The target was a HAD-superfamily hydrolase (subfamily IA, variant 3) from Burkholderiales.

Target sequence: MSTAAVLFDLDGTLAVSEETHQRAIDDVLRALGIEKPAGFDQQVMGLTMRATFEALRQQTTLALSYTQLSAAKHQAFLARIDELHWRAGAREAMQAAQDSGHQIAVVTNSDRIVLDASLRALGISRPDLITVSRNDVREGKPEPEPYLRAAWLLRRHAEHCVVVEDSHAGASAGLRAGMRVIGWPHAATGRMQFPEGVCRADSHALWPALKSQLDQV

Starting minibinder: MLSEEEYRRRIREIVKEFSKGSPEYAKYLAEKYEREEKRAKTAEELEELLDEIEENYEDYIEIEEKR

Predicted complex (target, then binder):
Amino acid sequence: MSTAAVLFDLDGTLAVSEETHQRAIDDVLRALGIEKPAGFDQQVMGLTMRATFEALRQQTTLALSYTQLSAAKHQAFLARIDELHWRAGAREAMQAAQDSGHQIAVVTNSDRIVLDASLRALGISRPDLITVSRNDVREGKPEPEPYLRAAWLLRRHAEHCVVVEDSHAGASAGLRAGMRVIGWPHAATGRMQFPEGVCRADSHALWPALKSQLDQV
Amino acid sequence: MLSEEEYRRRIREIVKEFSKGSPEYAKYLAEKYEREEKRAKTAEELEELLDEIEENYEDYIEIEEKR
């Protein structure tokens, strides 16, 4: 009879969004008349925005500060928000957890503006949905703070929370928060390495792993 | 502007309040802020830390009072 909480990562977990983030950077560079170096997308794949910014400053004529680039990228991302869609299996798993009486929250390293727009694009923006953005915490993933804050807002102890993540950093944050963690790898990237202690879900089906973990809370 | 000693006293009082909280989040913040207060070396660093701590404490109390 225990009600648990499911804490969902956003990018790569609920939403297919990587290409949209890449295209947003492309738009900014194009507007500035900056030619992208050959092989640049492959070079920065999987890196942080900070690392991508540093690469651009090193390899191009980019004169924007990090803050200026980030703001421009946010606006370009928002202009492309209709490209975002559910990762296959994510909507169904979230709905099944809710139908089973469990709470949910969305926890992201993205800024509030990106989070809010993404939730609207997925059709799940509501005043009562608990969310934690990068702006709500001093330390982002892999620090446990974002997941601990989400649990607190839901009034749940860590031991009654299940984290769903597609990344090493996010999975680490969940484990450090003392929570059960499901690592949900992408089929296209082969076998992604998650930290020890993570329950690995099938790339094509989230709900069976999630249900199994929720039955153990 | 407060003295370094006064900033530390204010910070430690708020850390003590977080330490009394039962949520893992409150205990995490107490431990984090205690370490940061001990690491800070100047009144300027302590002022910045206190500003952040007071903002987070106000948020924490507001949410707790809605119970």
């Amino acid at each position: 009879m225990s009600t648990a909480a499911v804490l969902f990562d956003l990018d790569g977990t609920l939403a297919v969004s990587e290409e949209t983030h890449q295209r947003a950077i492309d738009d900014v560079l194009r507007a500035l008349g900056i030619e992208k170096p050959a092989g640049f997308d492959q070079q920065v794949m999987g890196l942080t925005m900070r690392a991508t910014f540093e690469a651009l400053r090193q390899q191009t004529t980019l004169a924007l500060s990090y803050t200026q680039l980030s703001a421009a990228k946010h606006q370009a991302f928002l202009a492309r928000i209709d490209e975002l869609h559910w990762r296959a299996g994510a909507r169904e798993a979230m709905q099944a957890a809710q139908d089973s009486g469990h709470q949910i929250a969305v926890v992201t390293n993205s800024d509030r503006i990106v989070l809010d727009a993404s939730l609207r694009a997925l059709g799940i923006s509501r005043p009562d949905l608990i969310t934690v953005s990068r702006n709500d915490v001093r330390e982002g993933k892999p620090e446990p703070e974002p997941y601990l804050r989400a649990a607190w807002l839901l009034r749940r102890h860590a031991e009654h929370c299940v984290v769903v993540e597609d990344s090493h950093a996010g999975a680490s944050a969940g484990l450090r928060a003392g929570m059960r963690v499901i690592g949900w790898p992408h089929a296209a990237t082969g076998r992604m390495q998650f930290p020890e202690g993570v329950c690995r879900a099938d790339s094509h089906a989230l709900w069976p792993a999630l249900k199994s973990q929720l039955d153990q809370v | 502007m407060l003295s370094e000693e006064e900033y530390r006293r204010r910070i430690r009082e708020i850390v003590k309040e977080f330490s009394k909280g039962s949520p893992e989040y409150a205990k995490y913040l107490a431990e984090k802020y205690e370490r940061e207060e001990k690491r800070a070396k100047t009144a300027e660093e302590l002022e910045e830390l206190l500003d952040e701590i007071e903002e987070n404490y106000e948020d924490y109390i507001e949410i707790e009072e809605k119970r």

None of these binders was made or assayed, so every structure and binding effect below is a prediction.

Trial 1 made K38->R in the starting binder, the first baseline, and predicted binding was reduced. Neither side chain at this helix 2 position made a lasting contact with the target, so the contacts did not explain the loss.

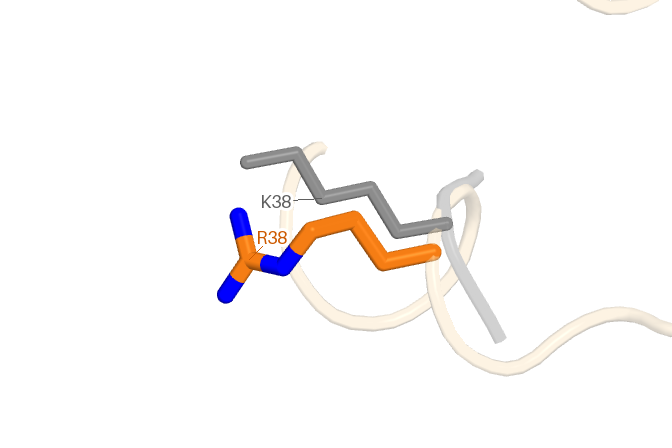
K38->R, with no target residue near enough to draw; close-ups show old side chains in gray, new ones in orange and target residues in blue. Each close-up shows one of several predicted models, with close polar atoms joined by dashes; some don't hold up in repeat predictions, and the text doesn't count them.

Trial 2 combined L29->R, L49->Y and I63->N, which the calculation strongly disfavored. L29 in helix 2 and L49 in helix 3 had only grazed target E145 and R138, respectively, while I63 in helix 3 had rested against target W152 and L153. The variant could not be placed reliably on the target. Losing that hydrophobic packing may have contributed, but no single substitution could be blamed.

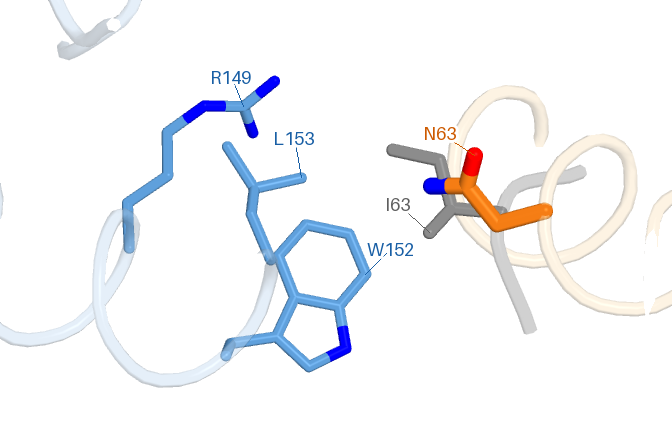
I63->N overlaid on the baseline pose, with target R149, W152 and L153.

In trial 3, E64->L was predicted to be very harmful. This helix 3 glutamate had hydrogen-bonded to target W152, whereas leucine made no stable contact. Binder D59 also lost its salt bridge to target R149, and binder I63 came off target L153, suggesting that the hydrogen bond helped seat the helix.

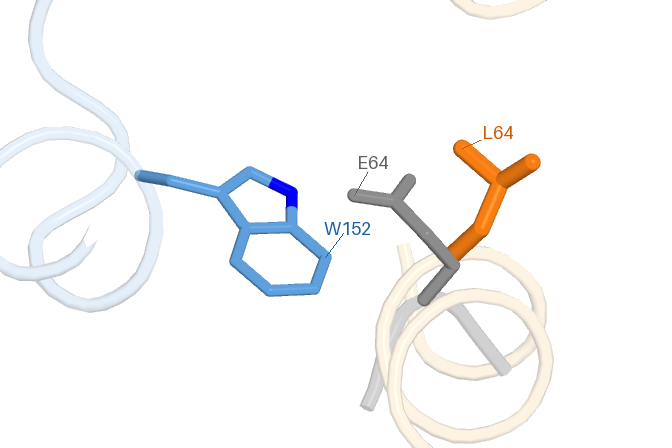
E64->L beside target W152.

Trial 4 put E52->A, Y60->V and E64->F into helix 3, and predicted binding was greatly reduced. Alanine gave up a salt bridge to target R138. Valine still packed against target W152, as tyrosine had, but phenylalanine replaced the hydrogen bond to that tryptophan with a glancing touch. The two lost polar interactions were a plausible cause, though their effects were not separated.

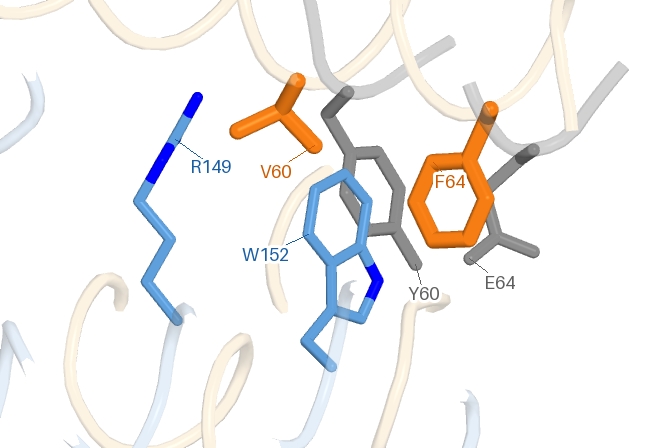
Y60->V and E64->F with target R149 and W152.

Trial 5 tested Y60->E alone, which was predicted to impair binding severely. The tyrosine had lain against target W152, and with glutamate no dependable complex emerged. A carboxylate was probably a poor cover for the largely nonpolar indole ring.

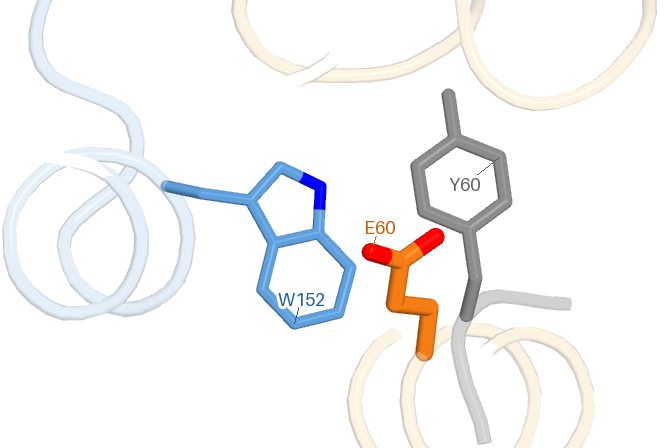
Y60->E next to target W152.

Y25->D, in trial 6, was strongly disfavored by the calculation. From helix 2, Y25 had packed against target L148, R149 and W152 and hydrogen-bonded to that arginine. With aspartate, the binder's position became uncertain, presumably because a short, charged side chain could not fill the ring's space.

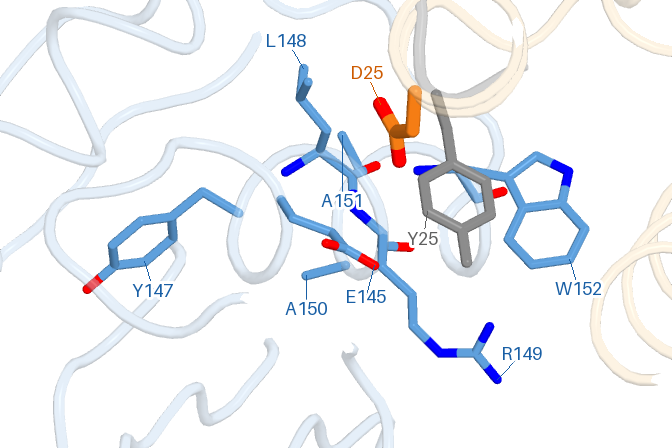
Y25->D overlaid on the baseline pose, with target residues including L148, R149 and W152.

Trial 7 introduced Y28->R, and predicted binding was sharply reduced. One turn along helix 2 from Y25, this tyrosine had covered target P144, E145 and L148. The arginine variant had no well-defined binding mode, suggesting that a ring suited this patch better than a flexible cation, despite the target glutamate.

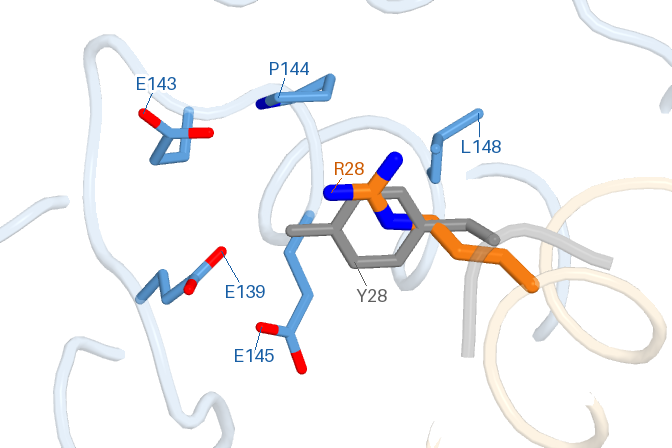
Y28->R among target residues including P144, E145 and L148.

Trial 8 joined E24->D, Y25->Q and I63->N, a set predicted to be very harmful. In helix 2, E24 had leaned on target H157 and hydrogen-bonded to the backbone of target A158. The variant shortened that residue and swapped two packing side chains for polar amides, and it could not be positioned with confidence. Any of the three might have been responsible.

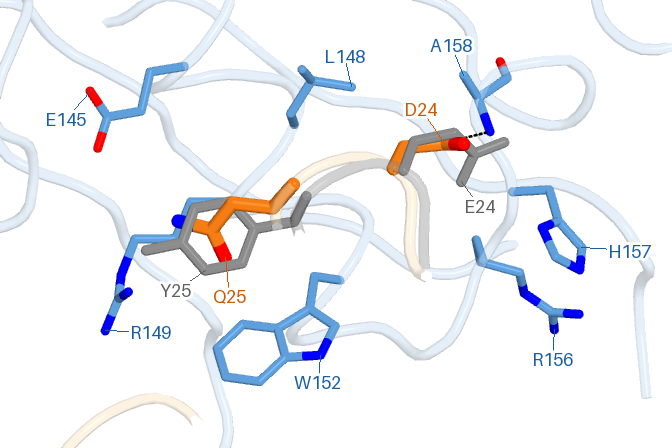
E24->D and Y25->Q with target residues including R149, W152, H157 and A158.

In trial 9, L49->Q, Y60->V and I63->Y were together predicted to impair binding. Binder position 49 still only brushed target R138, while positions 60 and 63 lost their hold on target W152. Binder F18 and S22 met that tryptophan instead, and binder P23 moved to target H157. The binder appeared to have shifted into a less favorable arrangement.

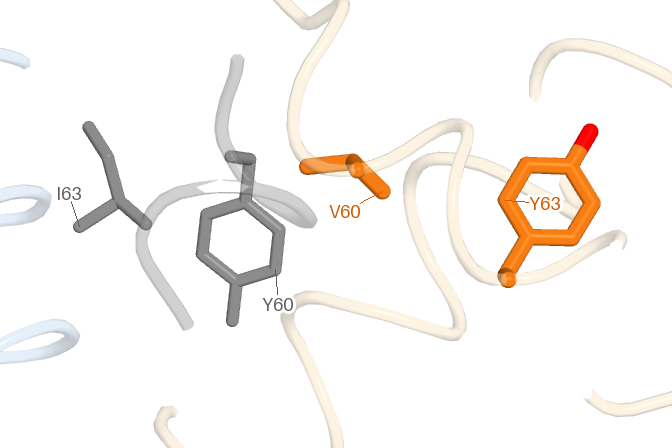
Y60->V and I63->Y, with the baseline binder overlaid on the new pose and no target residue in drawing range.

Trial 10 made Y25->F, and the calculation strongly disfavored it. Phenylalanine kept the ring but lacked the hydroxyl, and no reliable bound arrangement was found. This suggested that the hydrogen bond to target R149 mattered alongside the packing.

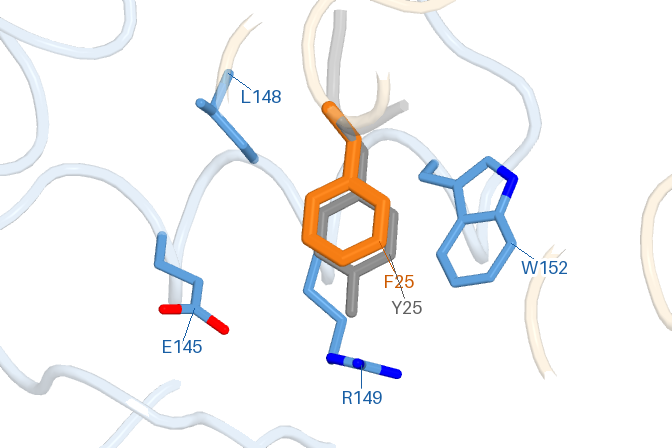
Y25->F with target E145, L148, R149 and W152.

With K32->M in trial 11, predicted binding was improved. The helix 2 lysine had packed against target R138 and E139, bringing its positive charge close to the arginine's. Methionine kept the packing on target R138, probably without that repulsion, and binder E36 now packed there too. This variant became the baseline.

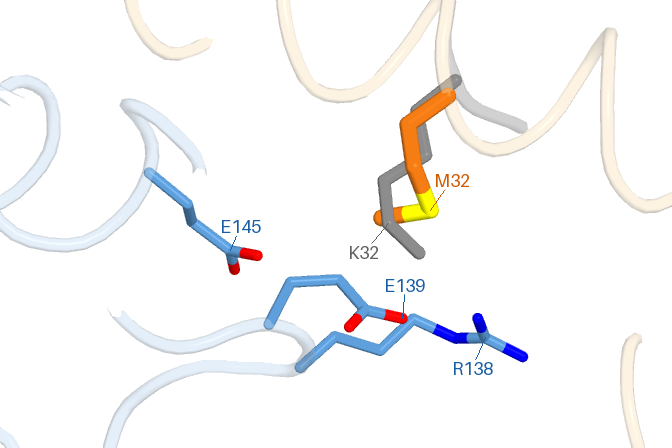
K32->M with target R138, E139 and E145.

Trial 12 added Y28->K, which was predicted to impair binding greatly. Without the ring over target P144, E145 and L148, the binder had no clear placement. As with arginine, a long, positively charged chain seemed a poor fit.

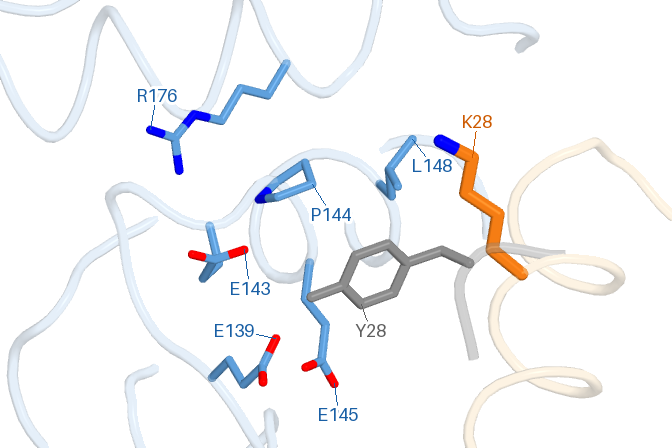
Y28->K among target residues including P144, E145 and L148.

E24->Q, in trial 13, was predicted to be helpful. Glutamine kept the hydrogen bond to the backbone of target A158 but no longer packed against target H157. The contacts offered no clear reason for the gain, although removing a negative charge near target E159 may have helped. The substitution joined K32->M in the baseline.

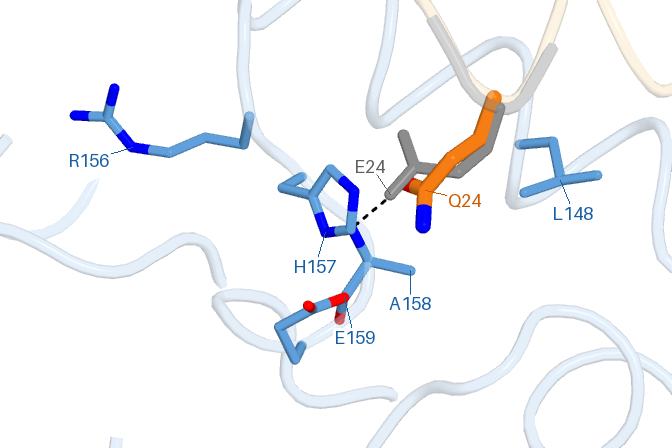
E24->Q with target residues including H157, A158 and E159.

Trial 14 combined K16->E, Y28->H and D59->E, and the calculation favored the set. Position 16 in helix 1 had no lasting target contact before or after. H28 preserved the ring packing on target P144, E145 and L148, though it lost a hydrogen bond that Y28 made to target E139 in this baseline. In helix 3, D59 had by then lost steady contact, and the longer glutamate restored the salt bridge to target R149.

Binder M32 also gained packing on target E139 and E145, and binder R35 formed a salt bridge with target E139. The added salt bridges might explain the gain, but no substitution was tested alone. All three entered the baseline.

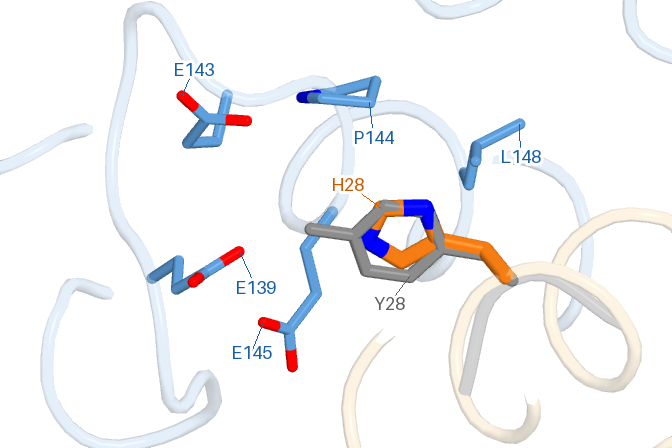
Y28->H with target E139, E143, P144, E145 and L148.

Trial 15 made E59->R, E64->D and R67->E, and predicted binding was greatly reduced. R59 packed against target W152 but put a like charge beside target R149, in place of the salt bridge. The shorter D64 lost the hydrogen bond to target W152. At the binder's C-terminus, R67 had packed against target W152 and R155 and hydrogen-bonded to the tryptophan's backbone, whereas glutamate made no stable contact. These changes probably loosened this end of the binder, and the baseline was kept.

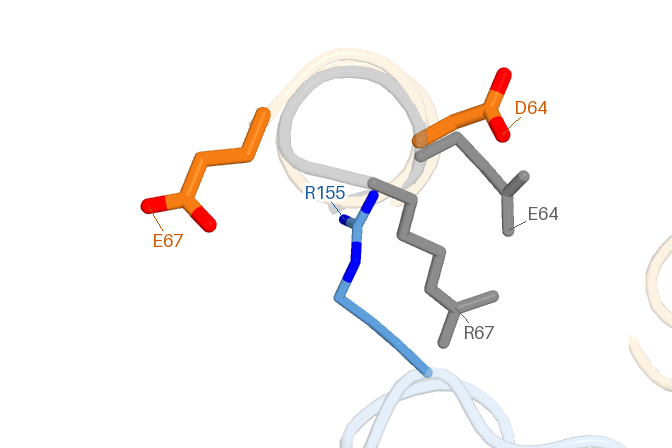
E64->D and R67->E near target R155, with the baseline binder overlaid on the new pose.

In trial 16, Y33->E was predicted to be very harmful. This helix 2 tyrosine had only skimmed target R138, yet the variant yielded no trustworthy complex. So light a contact did not explain the result; the ring may have supported the binder's own fold.

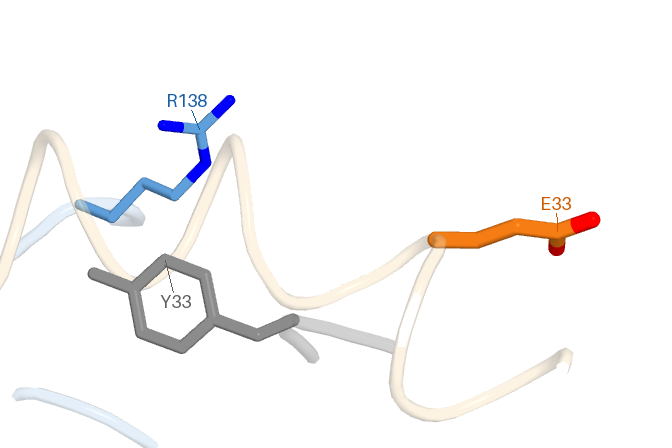
Y33->E overlaid on the baseline pose, beside target R138.

The best design came from trial 14 and carried K16->E, E24->Q, Y28->H, K32->M and D59->E. Its modelled interface was confident, and its predicted binding was greatly improved over the start.

Final sequence: MLSEEEYRRRIREIVEEFSKGSPQYAKHLAEMYEREEKRAKTAEELEELLDEIEENYEEYIEIEEKR

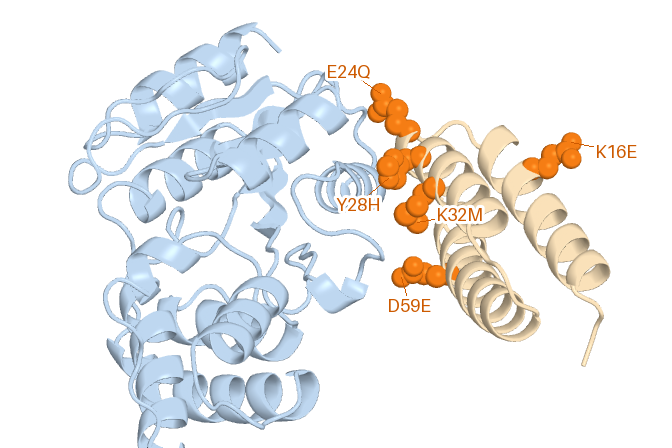
The final complex, with the target in pale blue, the binder in pale orange and side chains that differ from the start as orange spheres.

Against this target, the predictions favored an interface carried mainly by binder helices 2 and 3. Helix 2 did best with tyrosine at 25, packing against target L148 and W152 and hydrogen-bonding to target R149, and with a ring at 28, tyrosine or histidine, over target P144, E145 and L148. Neutral side chains were preferred on either side: glutamine at 24 for the backbone of target A158, and methionine at 32 against target R138.

In helix 3 and the tail, the predictions favored surrounding target W152 with tyrosine at 60, isoleucine at 63, a hydrogen-bonding glutamate at 64 and arginine at 67. Binder glutamates at 36 and 52 paired with target R138, and one at 59 with target R149. Position 36 was never varied, and 52, 59, 63 and 67 changed only in combinations, so those preferences were less certain. The clearest things the predictions argued against were replacing binder Y25, even with phenylalanine, and placing lysine or arginine at 28, glutamate at 33 or 60, or leucine at 64.